# Reshaping a minibinder against a DUF4844 domain

The starting design was a 94-residue helical minibinder with no reliably modelled position on its target, a DUF4844 domain-containing protein from Pseudoalteromonas.

Target sequence: MYDPLEDIIDQKLDVSDETVRSLISLSKGDLFSDLPGEIPGEKEMLIEHFQTVIDAIIQGIVANPSKLWVFTIIQTALIEIDGEDTETKEHFGDHIEMIMDVLSIESSDGLLGHYL

Starting binder: SSAGTRLMNFLERANKKGAATDNPGAVFRKTKIYLRDEFGLGSKTAKAIMDNFKKLSEEAKKKGRLITREQLLEIAKGHDDEALKKILKELEKQ

Modelled complex:
């Protein structure tokens, strides 16, 4: 049974006060604003999954400045999204990449490609 | 040269897959992810390349054509991304 977390090359993250503030700012933004909104409840479901991930990261990143730790949390939401359509996966992936950008993580080492 | 060749071969494969598949959106999404994961492009650059690739692929499909290699090279150019600039410079030496 393959777990794509096994391929993650761990990396110590440089977490500053600005890093945490940027995550909080992202979490309070207009999430999934570019989603068409045609399917009732879809945007809210995506916001819920994303909010769960980013809140967990905000709460624990100072104590766990680790790429592997971050992707362990992200994976839980990617599993929940795995059955969704192409457009949903694209928007969710874009928002996950915003977290990666705030944390200066360059590569998902294949994790995103596996689920999305 | 080796990285440049790998990039163009990847984009040409993605172009063919996107034209042939029932689910071209998955090809475009994976293209963006792969550009970041395997070629080290910044997320903004990878997204811009994916968006341009998607637009050209959809237009070409309406006309029953594939995007040309010259067009693929053009969508890779013109980005302020150090990893990409290095890759493209190697390609120019051929």
């Amino acid at each position: 049974m393959y777990d794509p977390l096994e391929d993650i090359i761990d990396q110590k993250l440089d977490v500053s006060d600005e890093t945490v503030r940027s995550l909080i700012s992202l979490s309070k933004g207009d999430l999934f604003s570019d989603l068409p909104g045609e399917i009732p409840g879809e945007k809210e479901m995506l916001i819920e999954h994303f909010q769960t991930v980013i809140d967990a990261i905000i709460q624990g990143i100072v104590a766990n400045p680790s790429k592997l730790w971050v992707f362990t949390i992200i994976q839980t939401a990617l599993i929940e999204i795995d059955g969704e359509d192409t457009e949903t996966k694209e928007h969710f992936g874009d928002h996950i990449e915003m977290i990666m950008d705030v944390l200066s993580i360059e590569s998902s080492d294949g994790l995103l490609g596996h689920y999305l | 040269s080796s990285a440049g060749t790998r990039l163009m071969n990847f984009l040409e494969r993605a172009n063919k897959k996107g034209a042939a598949t029932d689910n071209p959106g998955a090809v475009f999404r994976k293209t963006k992810i792969y550009l970041r994961d395997e070629f080290g492009l910044g997320s903004k650059t990878a997204k811009a390349i994916m968006d341009n690739f998607k637009k050209l692929s959809e237009e070409a499909k309406k006309k029953g054509r594939l995007i040309t290699r010259e067009q693929l090279l053009e969508i890779a150019k013109g980005h302020d991304d150090e990893a990409l600039k290095k890759i493209l410079k190697e390609l120019e030496k051929q």

All structures and shifts in binding described here were computed, and none was checked by experiment. Each variant was built on the running best and compared with it, and every changed residue belongs to the binder.

## 1. D37A

Asp37, in helix 2, had no contacts that could be trusted in the unsettled starting model. Replacing it with alanine gave a predicted loss. The variant also lacked a dependable pose, so contacts could not explain the difference.

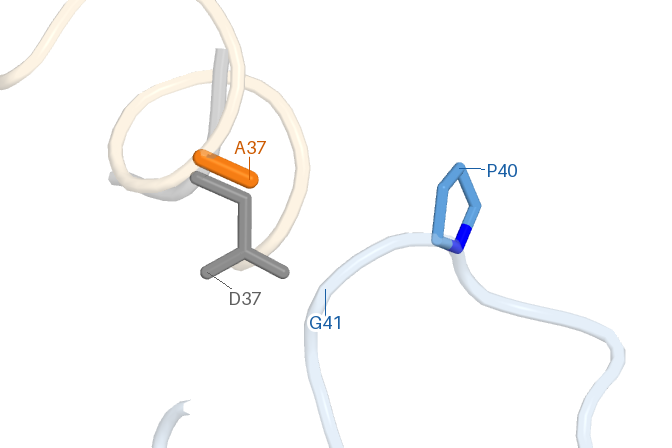
D37A near target Pro40 and Gly41, with the old binder laid onto the new pose; in close-ups the old side chain is gray, the new one orange and target residues blue. Dashes in these pictures mark polar contacts in a single prediction; some don't hold up in repeat predictions, and the text doesn't count them.

## 2. S43R

Ser43, in helix 3, likewise had no assignable partner. With arginine there, the modelled interaction got stronger, and S43R became the running best. The binder now had a defined position, with Arg43 lying against target Glu97 and forming a salt bridge with Asp101. A long, positively charged side chain probably suited this acidic helix face.

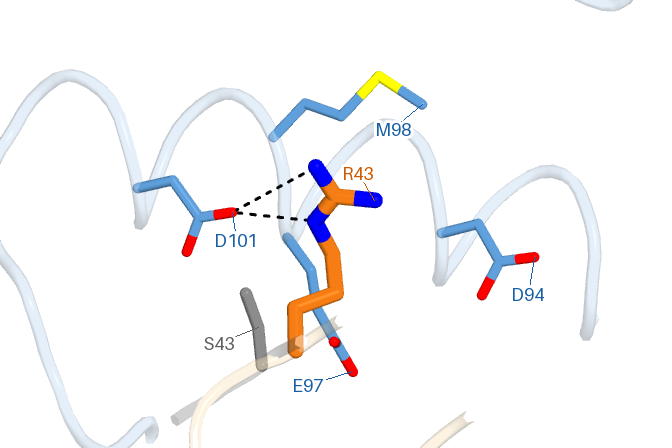
S43R with target Asp94, Glu97, Met98 and Asp101.

## 3. K30M/D37E

In helix 2, Lys30 hydrogen-bonded to the backbone of target Gly113 and touched Leu116. Asp37 nestled against a target loop, hydrogen-bonding with Ser107, Ser108 and Gly110. Predicted affinity was far lower for the variant, and its placement became uncertain. Glutamate may have been too long for the loop, but the two changes could not be separated.

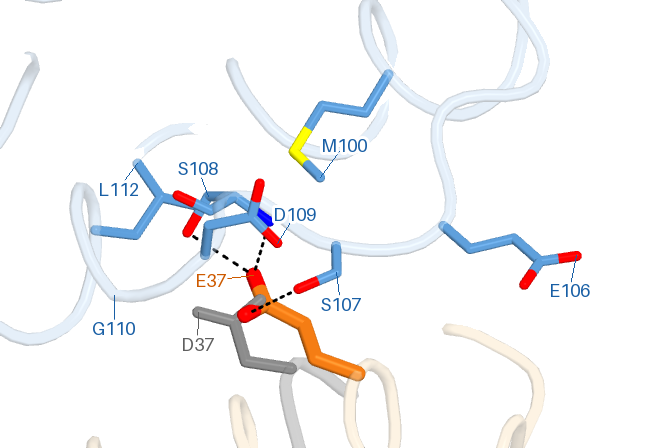
D37E beside target Ser107, Ser108, Asp109 and Gly110.

## 4. R29V

Arg29, in helix 2, hydrogen-bonded to target Thr86 and the Leu116 backbone. It also rested against Glu90 and the like-charged Lys89. Valine left predicted affinity about the same, and the running best stood.

Val29 touched only Glu90. Elsewhere, binder Lys30 left target Leu116, while binder Lys32 gained a salt bridge with target Glu97 and binder Arg43 settled against target Asp101. These gains, and relief from repulsion by Lys89, may have offset the missing hydrogen bonds.

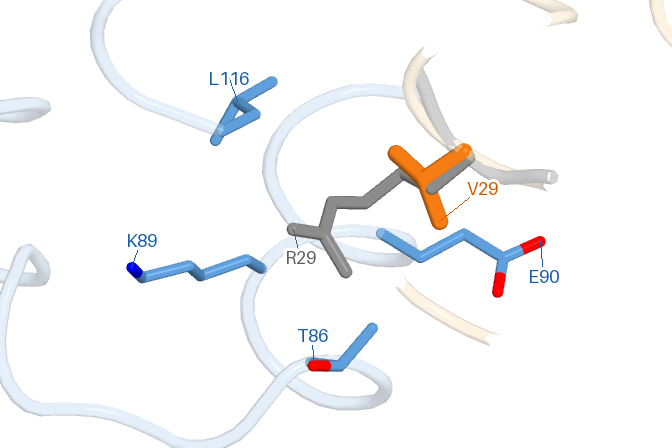
R29V with target Thr86, Lys89, Glu90 and Leu116.

## 5. D37N

Asparagine has nearly the shape of Asp37, the residue bonded to the target's Ser107–Gly110 loop, but no charge. The modelled interaction got much weaker, and no reliable pose remained. The loop probably favored a carboxylate, whose oxygens can both accept hydrogen bonds from backbone NH and serine hydroxyl groups.

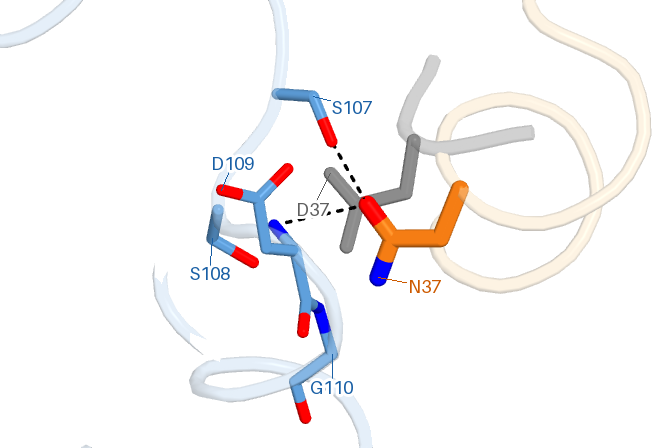
D37N with the target loop from Ser107 to Gly110.

## 6. A83K

Ala83, in helix 5, made no lasting contact with the target. Lysine brought a predicted gain and was carried forward.

Lys83 also stayed clear of the target, yet helix 2 engaged more closely: Arg29 bonded to the backbone of target Thr86, Lys32 paired with target Glu97, and Arg36 leaned on that same glutamate. The effect seemed indirect, perhaps reflecting added positive charge near an acidic target.

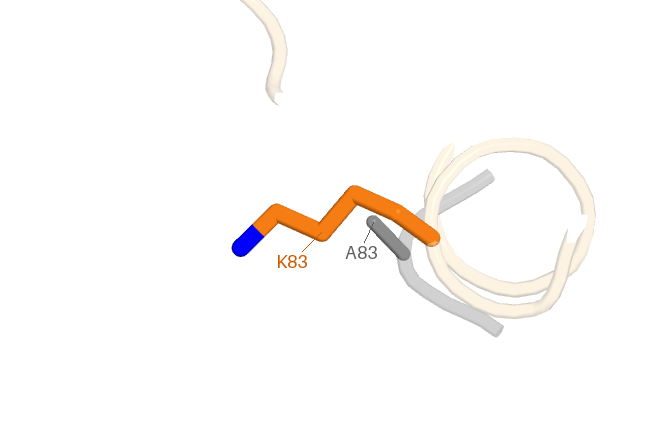
A83K, with no target residue near enough to draw.

## 7. R29E

This change reversed the charge of Arg29, which lay among target Thr86, Lys89, Glu90 and Leu116. The result was a large predicted loss.

Glu29 sat near the negative charges of target Glu90 and Asp94. Binder Ala26, Lys30 and Lys32 lost their bonds to target Thr86, Gly113 and Glu97, respectively. Since neutral valine had been tolerated, repulsion was a likelier cause than the absence of arginine alone.

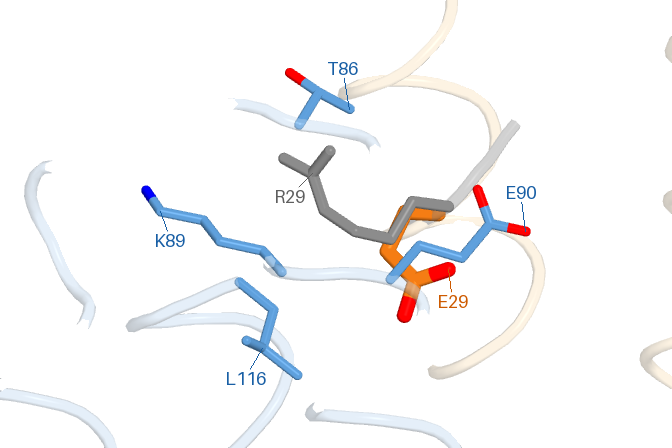
R29E with target Thr86, Lys89, Glu90 and Leu116.

## 8. A20S/K30L

Ala20, in helix 1, had no steady partner, while Lys30 hydrogen-bonded to the backbone of target Gly113. Predicted affinity was higher with the two changes, and both joined the running best.

Ser20 remained off the interface, and Leu30 rested on Gly113. A nonpolar side chain may fit well over the surface a glycine leaves exposed, though neither change was tried alone. Lysine was evidently dispensable at position 30, which cast more suspicion on D37E in variant 3.

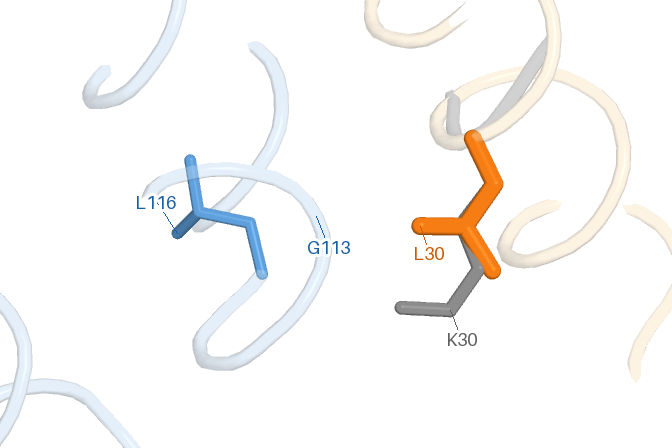
K30L with target Gly113 and Leu116.

## 9. N23H/R29M

Asn23, in a binder loop, only grazed target Thr86, whereas Arg29 hydrogen-bonded to both Thr86 and Leu116. The modelled interaction became much weaker, leaving the binder without a clear position. Methionine could not reproduce arginine's hydrogen bonds, but neither could the tolerated valine, so the cause remained unclear.

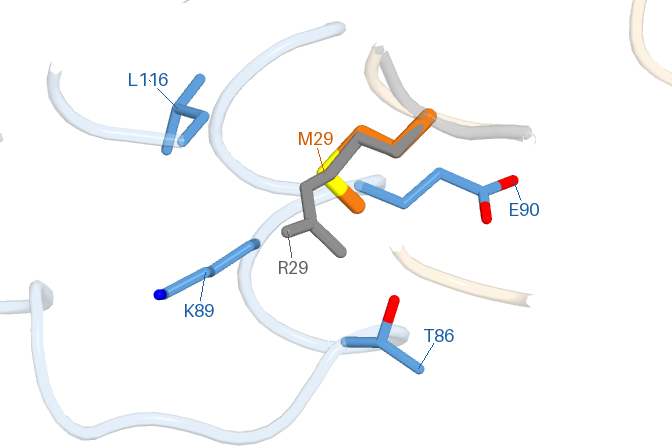
R29M near target Thr86, Lys89, Glu90 and Leu116, with the variant laid onto the earlier design's pose.

## 10. R29Y/I33V

Arg29 spanned target Thr86, Glu90 and Leu116. One helical turn along, Ile33 lay against target Leu112, Gly113 and Leu116. A large predicted loss followed, with no trustworthy pose. A rigid ring might have fitted poorly at position 29, or the shorter valine might have loosened the hydrophobic contact at 33.

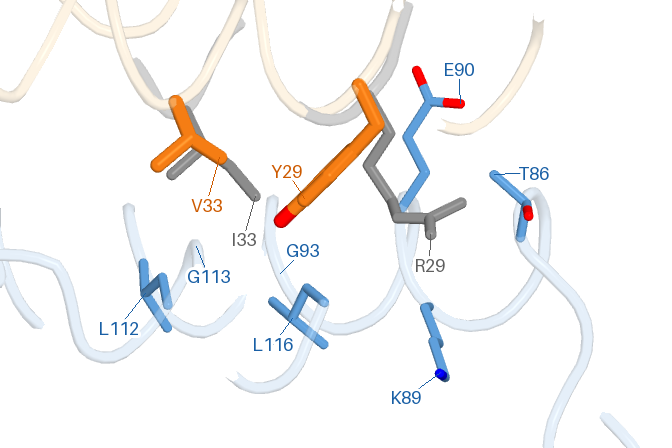
R29Y/I33V with target Thr86, Glu90, Leu112, Gly113 and Leu116.

## 11. R29A/K32Y

Besides removing Arg29 from target Thr86 and Leu116, this variant replaced Lys32, which formed salt bridges with target Asp94 and Glu97. Predicted affinity fell steeply, and the model no longer placed the binder with certainty. Stripping two positive charges from an acidic surface was a plausible cause, although their shares were unknown.

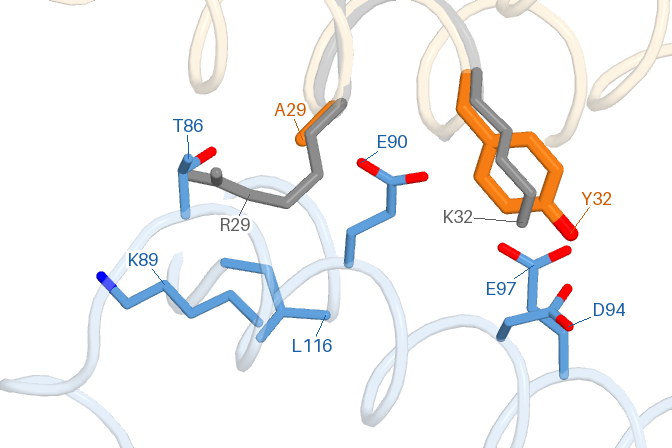
R29A/K32Y near target Thr86, Glu90, Asp94 and Glu97, with the variant laid onto the earlier design's pose.

## 12. R29L/R43W

Arg29 bonded to target Thr86 and Leu116. Arg43 now formed salt bridges with target Asp94 and Asp101 while lying across Glu97 and Met98. Exchanging both for hydrophobic residues made the modelled interaction far weaker and the pose doubtful. Neither replacement could pair with a carboxylate, which probably mattered on so charged a surface.

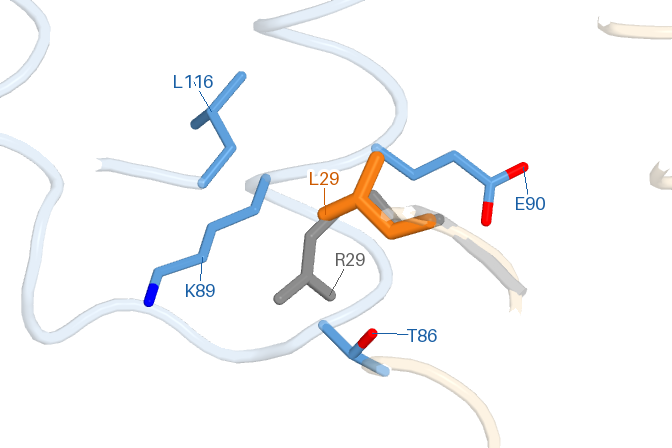
R29L near target Thr86, Lys89, Glu90 and Leu116, with the variant laid onto the earlier design's pose.

## 13. R43N

Here only Arg43, the link between target Asp94 and Asp101, was changed. The predicted loss was large, and no convincing pose emerged. Asparagine is polar, but it presumably lacked the reach and charge to join those acids.

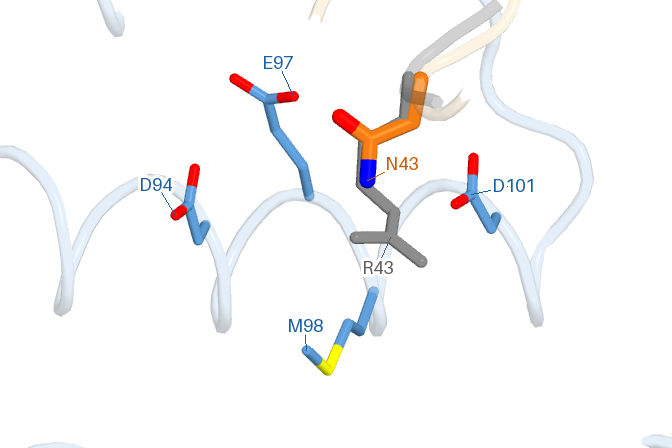
R43N with target Asp94, Glu97, Met98 and Asp101.

## 14. N15S/R43S

Asn15, in helix 1, had no regular target contact, while Arg43 was paired with target Asp94 and Asp101. With serine at both positions, predicted affinity was much lower. Ser15 stayed away from the target, and Ser43 managed only a hydrogen bond to Asp101. The missing salt bridges were the likelier explanation.

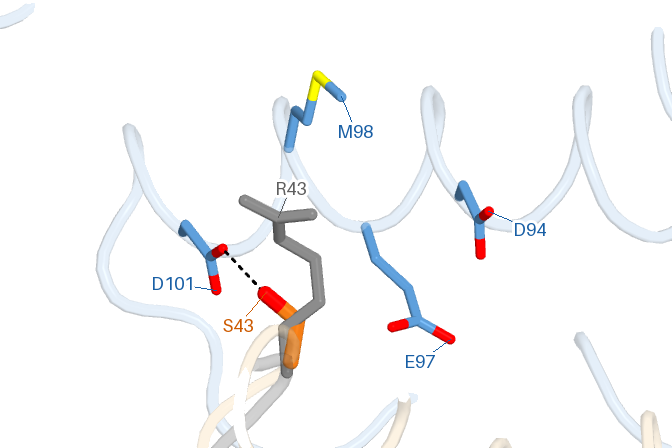
R43S with target Asp94, Glu97, Met98 and Asp101.

## 15. D37T/R43K

Asp37 held the target's Ser107–Gly110 loop, and Arg43 reached target Asp94 and Asp101. The modelled interaction weakened sharply, and the binder's position became unreliable. Threonine lacked the carboxylate, while lysine kept the charge but not arginine's broad hydrogen-bonding head. Because position 37 had already proved sensitive, this did not show whether lysine alone could serve at 43.

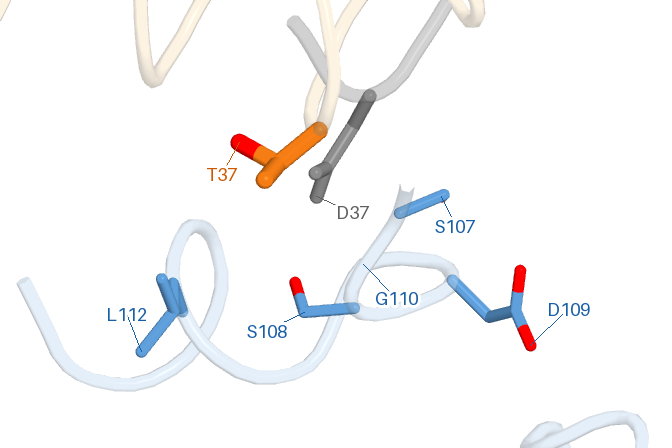
D37T with target Ser107, Ser108, Gly110 and Leu112.

## 16. R43S

This variant returned Arg43, with its salt bridges to target Asp94 and Asp101, to the original serine and altered nothing else. It gave a large predicted loss.

Ser43 hydrogen-bonded to Asp101, but binder Asp37 no longer lay snugly against target Ser107, and binder Met50 and Lys54 both lost target Glu90. Arg43 thus appeared to steady the wider interface, and its removal was enough to account for variant 14.

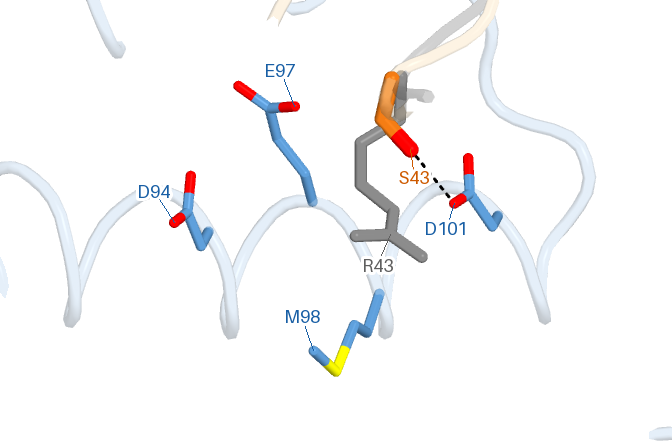
R43S beside target Asp94, Glu97, Met98 and Asp101.

## 17. R36A/K54R

Arg36, in helix 2, formed salt bridges with target Glu97 and Asp101, touched Met100, and hydrogen-bonded to the backbones of Ile105 and Glu106. Lys54, in helix 3, paired with target Glu90. Predicted affinity was far lower, and the pose could not be trusted. K54R preserved a charge whereas R36A removed a whole network, making R36A the likelier cause.

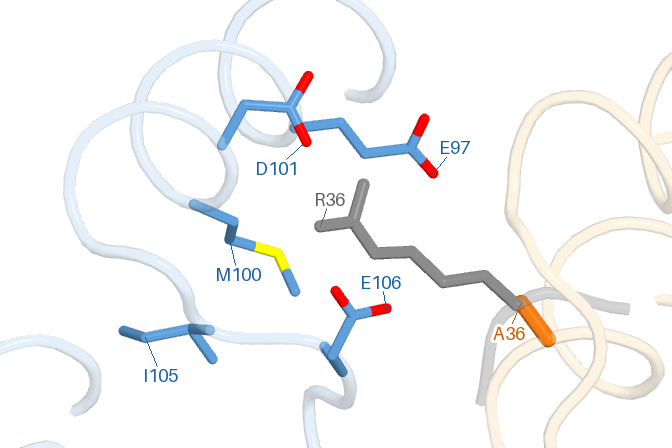
R36A with target Glu97, Met100, Asp101, Ile105 and Glu106.

## 18. R43S/D51K

Arg43 bridged target Asp94 and Asp101, and Asp51, also in helix 3, sat near the like charge of target Glu90. The modelled interaction was much weaker after these changes.

Ser43 hydrogen-bonded to target Glu97, Lys51 found no stable partner, and binder Met50 came away from target Glu90. Any relief of repulsion at position 51 apparently failed to make up for losing Arg43.

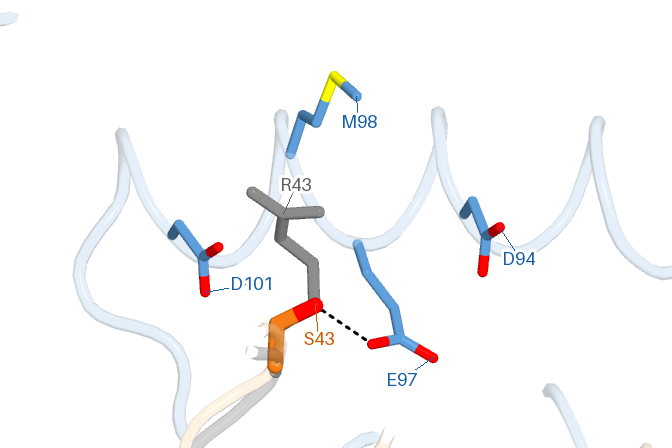
R43S among target Asp94, Glu97, Met98 and Asp101.

## 19. A26K/K54R

Ala26, in helix 2, hydrogen-bonded through its backbone to target Thr86, and Lys54 formed a salt bridge with target Glu90. The pair of changes produced a predicted gain and became the running best.

Arg54 kept the salt bridge, while Lys26 only brushed target Thr86 and Leu116. Binder Arg29 stopped resting on Thr86 but still hydrogen-bonded to it. These contacts did not explain the gain, though extra positive charge may have helped. The tolerance of Arg54 here further implicated R36A in variant 17.

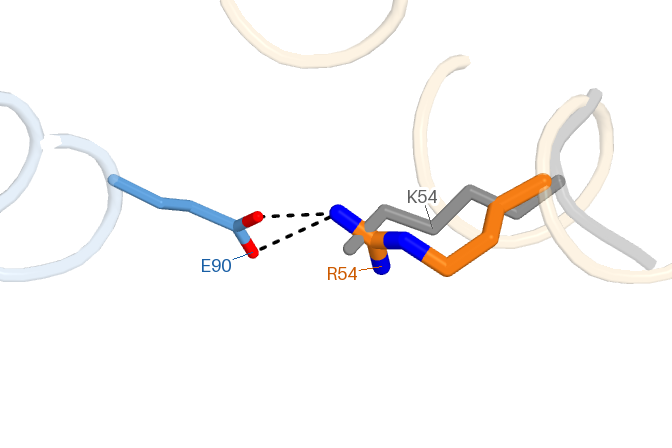
K54R with target Glu90.

## What this target wants from a binder

The best design overall carried A20S/A26K/K30L/S43R/K54R/A83K. Its predicted affinity was far higher than the starting design's, and its interface was modelled with confidence.

Final binder: SSAGTRLMNFLERANKKGASTDNPGKVFRLTKIYLRDEFGLGRKTAKAIMDNFRKLSEEAKKKGRLITREQLLEIAKGHDDEKLKKILKELEKQ

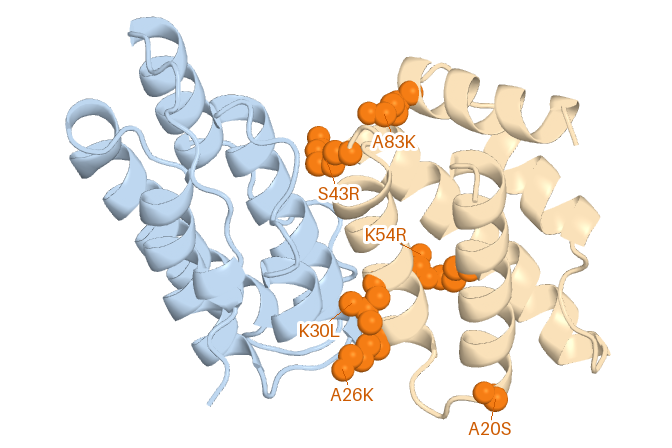
The whole final complex, with the target pale blue, the binder pale orange and side chains that differ from the start shown as orange spheres.

The predictions favored positive side chains on binder helices 2 and 3, facing the target's acidic stripe of Glu90, Asp94, Glu97 and Asp101. Arginine at 43 had the clearest support, since both serine and asparagine caused large predicted losses. Lys32, Arg36 and Arg54 supplied further salt bridges, though none was tested alone.

The target's Ser107–Gly110 loop was the exception, favoring a short, negatively charged aspartate at binder position 37, where even asparagine was a poor substitute. Nearby, nonpolar Leu30 and Ile33 covered target Leu112, Gly113 and Leu116. Binder position 29 was less clear-cut: arginine was retained, valine was tolerated in an earlier background, and other neutral residues were tried only alongside additional changes.

The predictions argued against placing an acid at position 29, shortening or neutralizing Arg43, disturbing Asp37, or trading the positive residues over the acidic stripe for hydrophobic ones.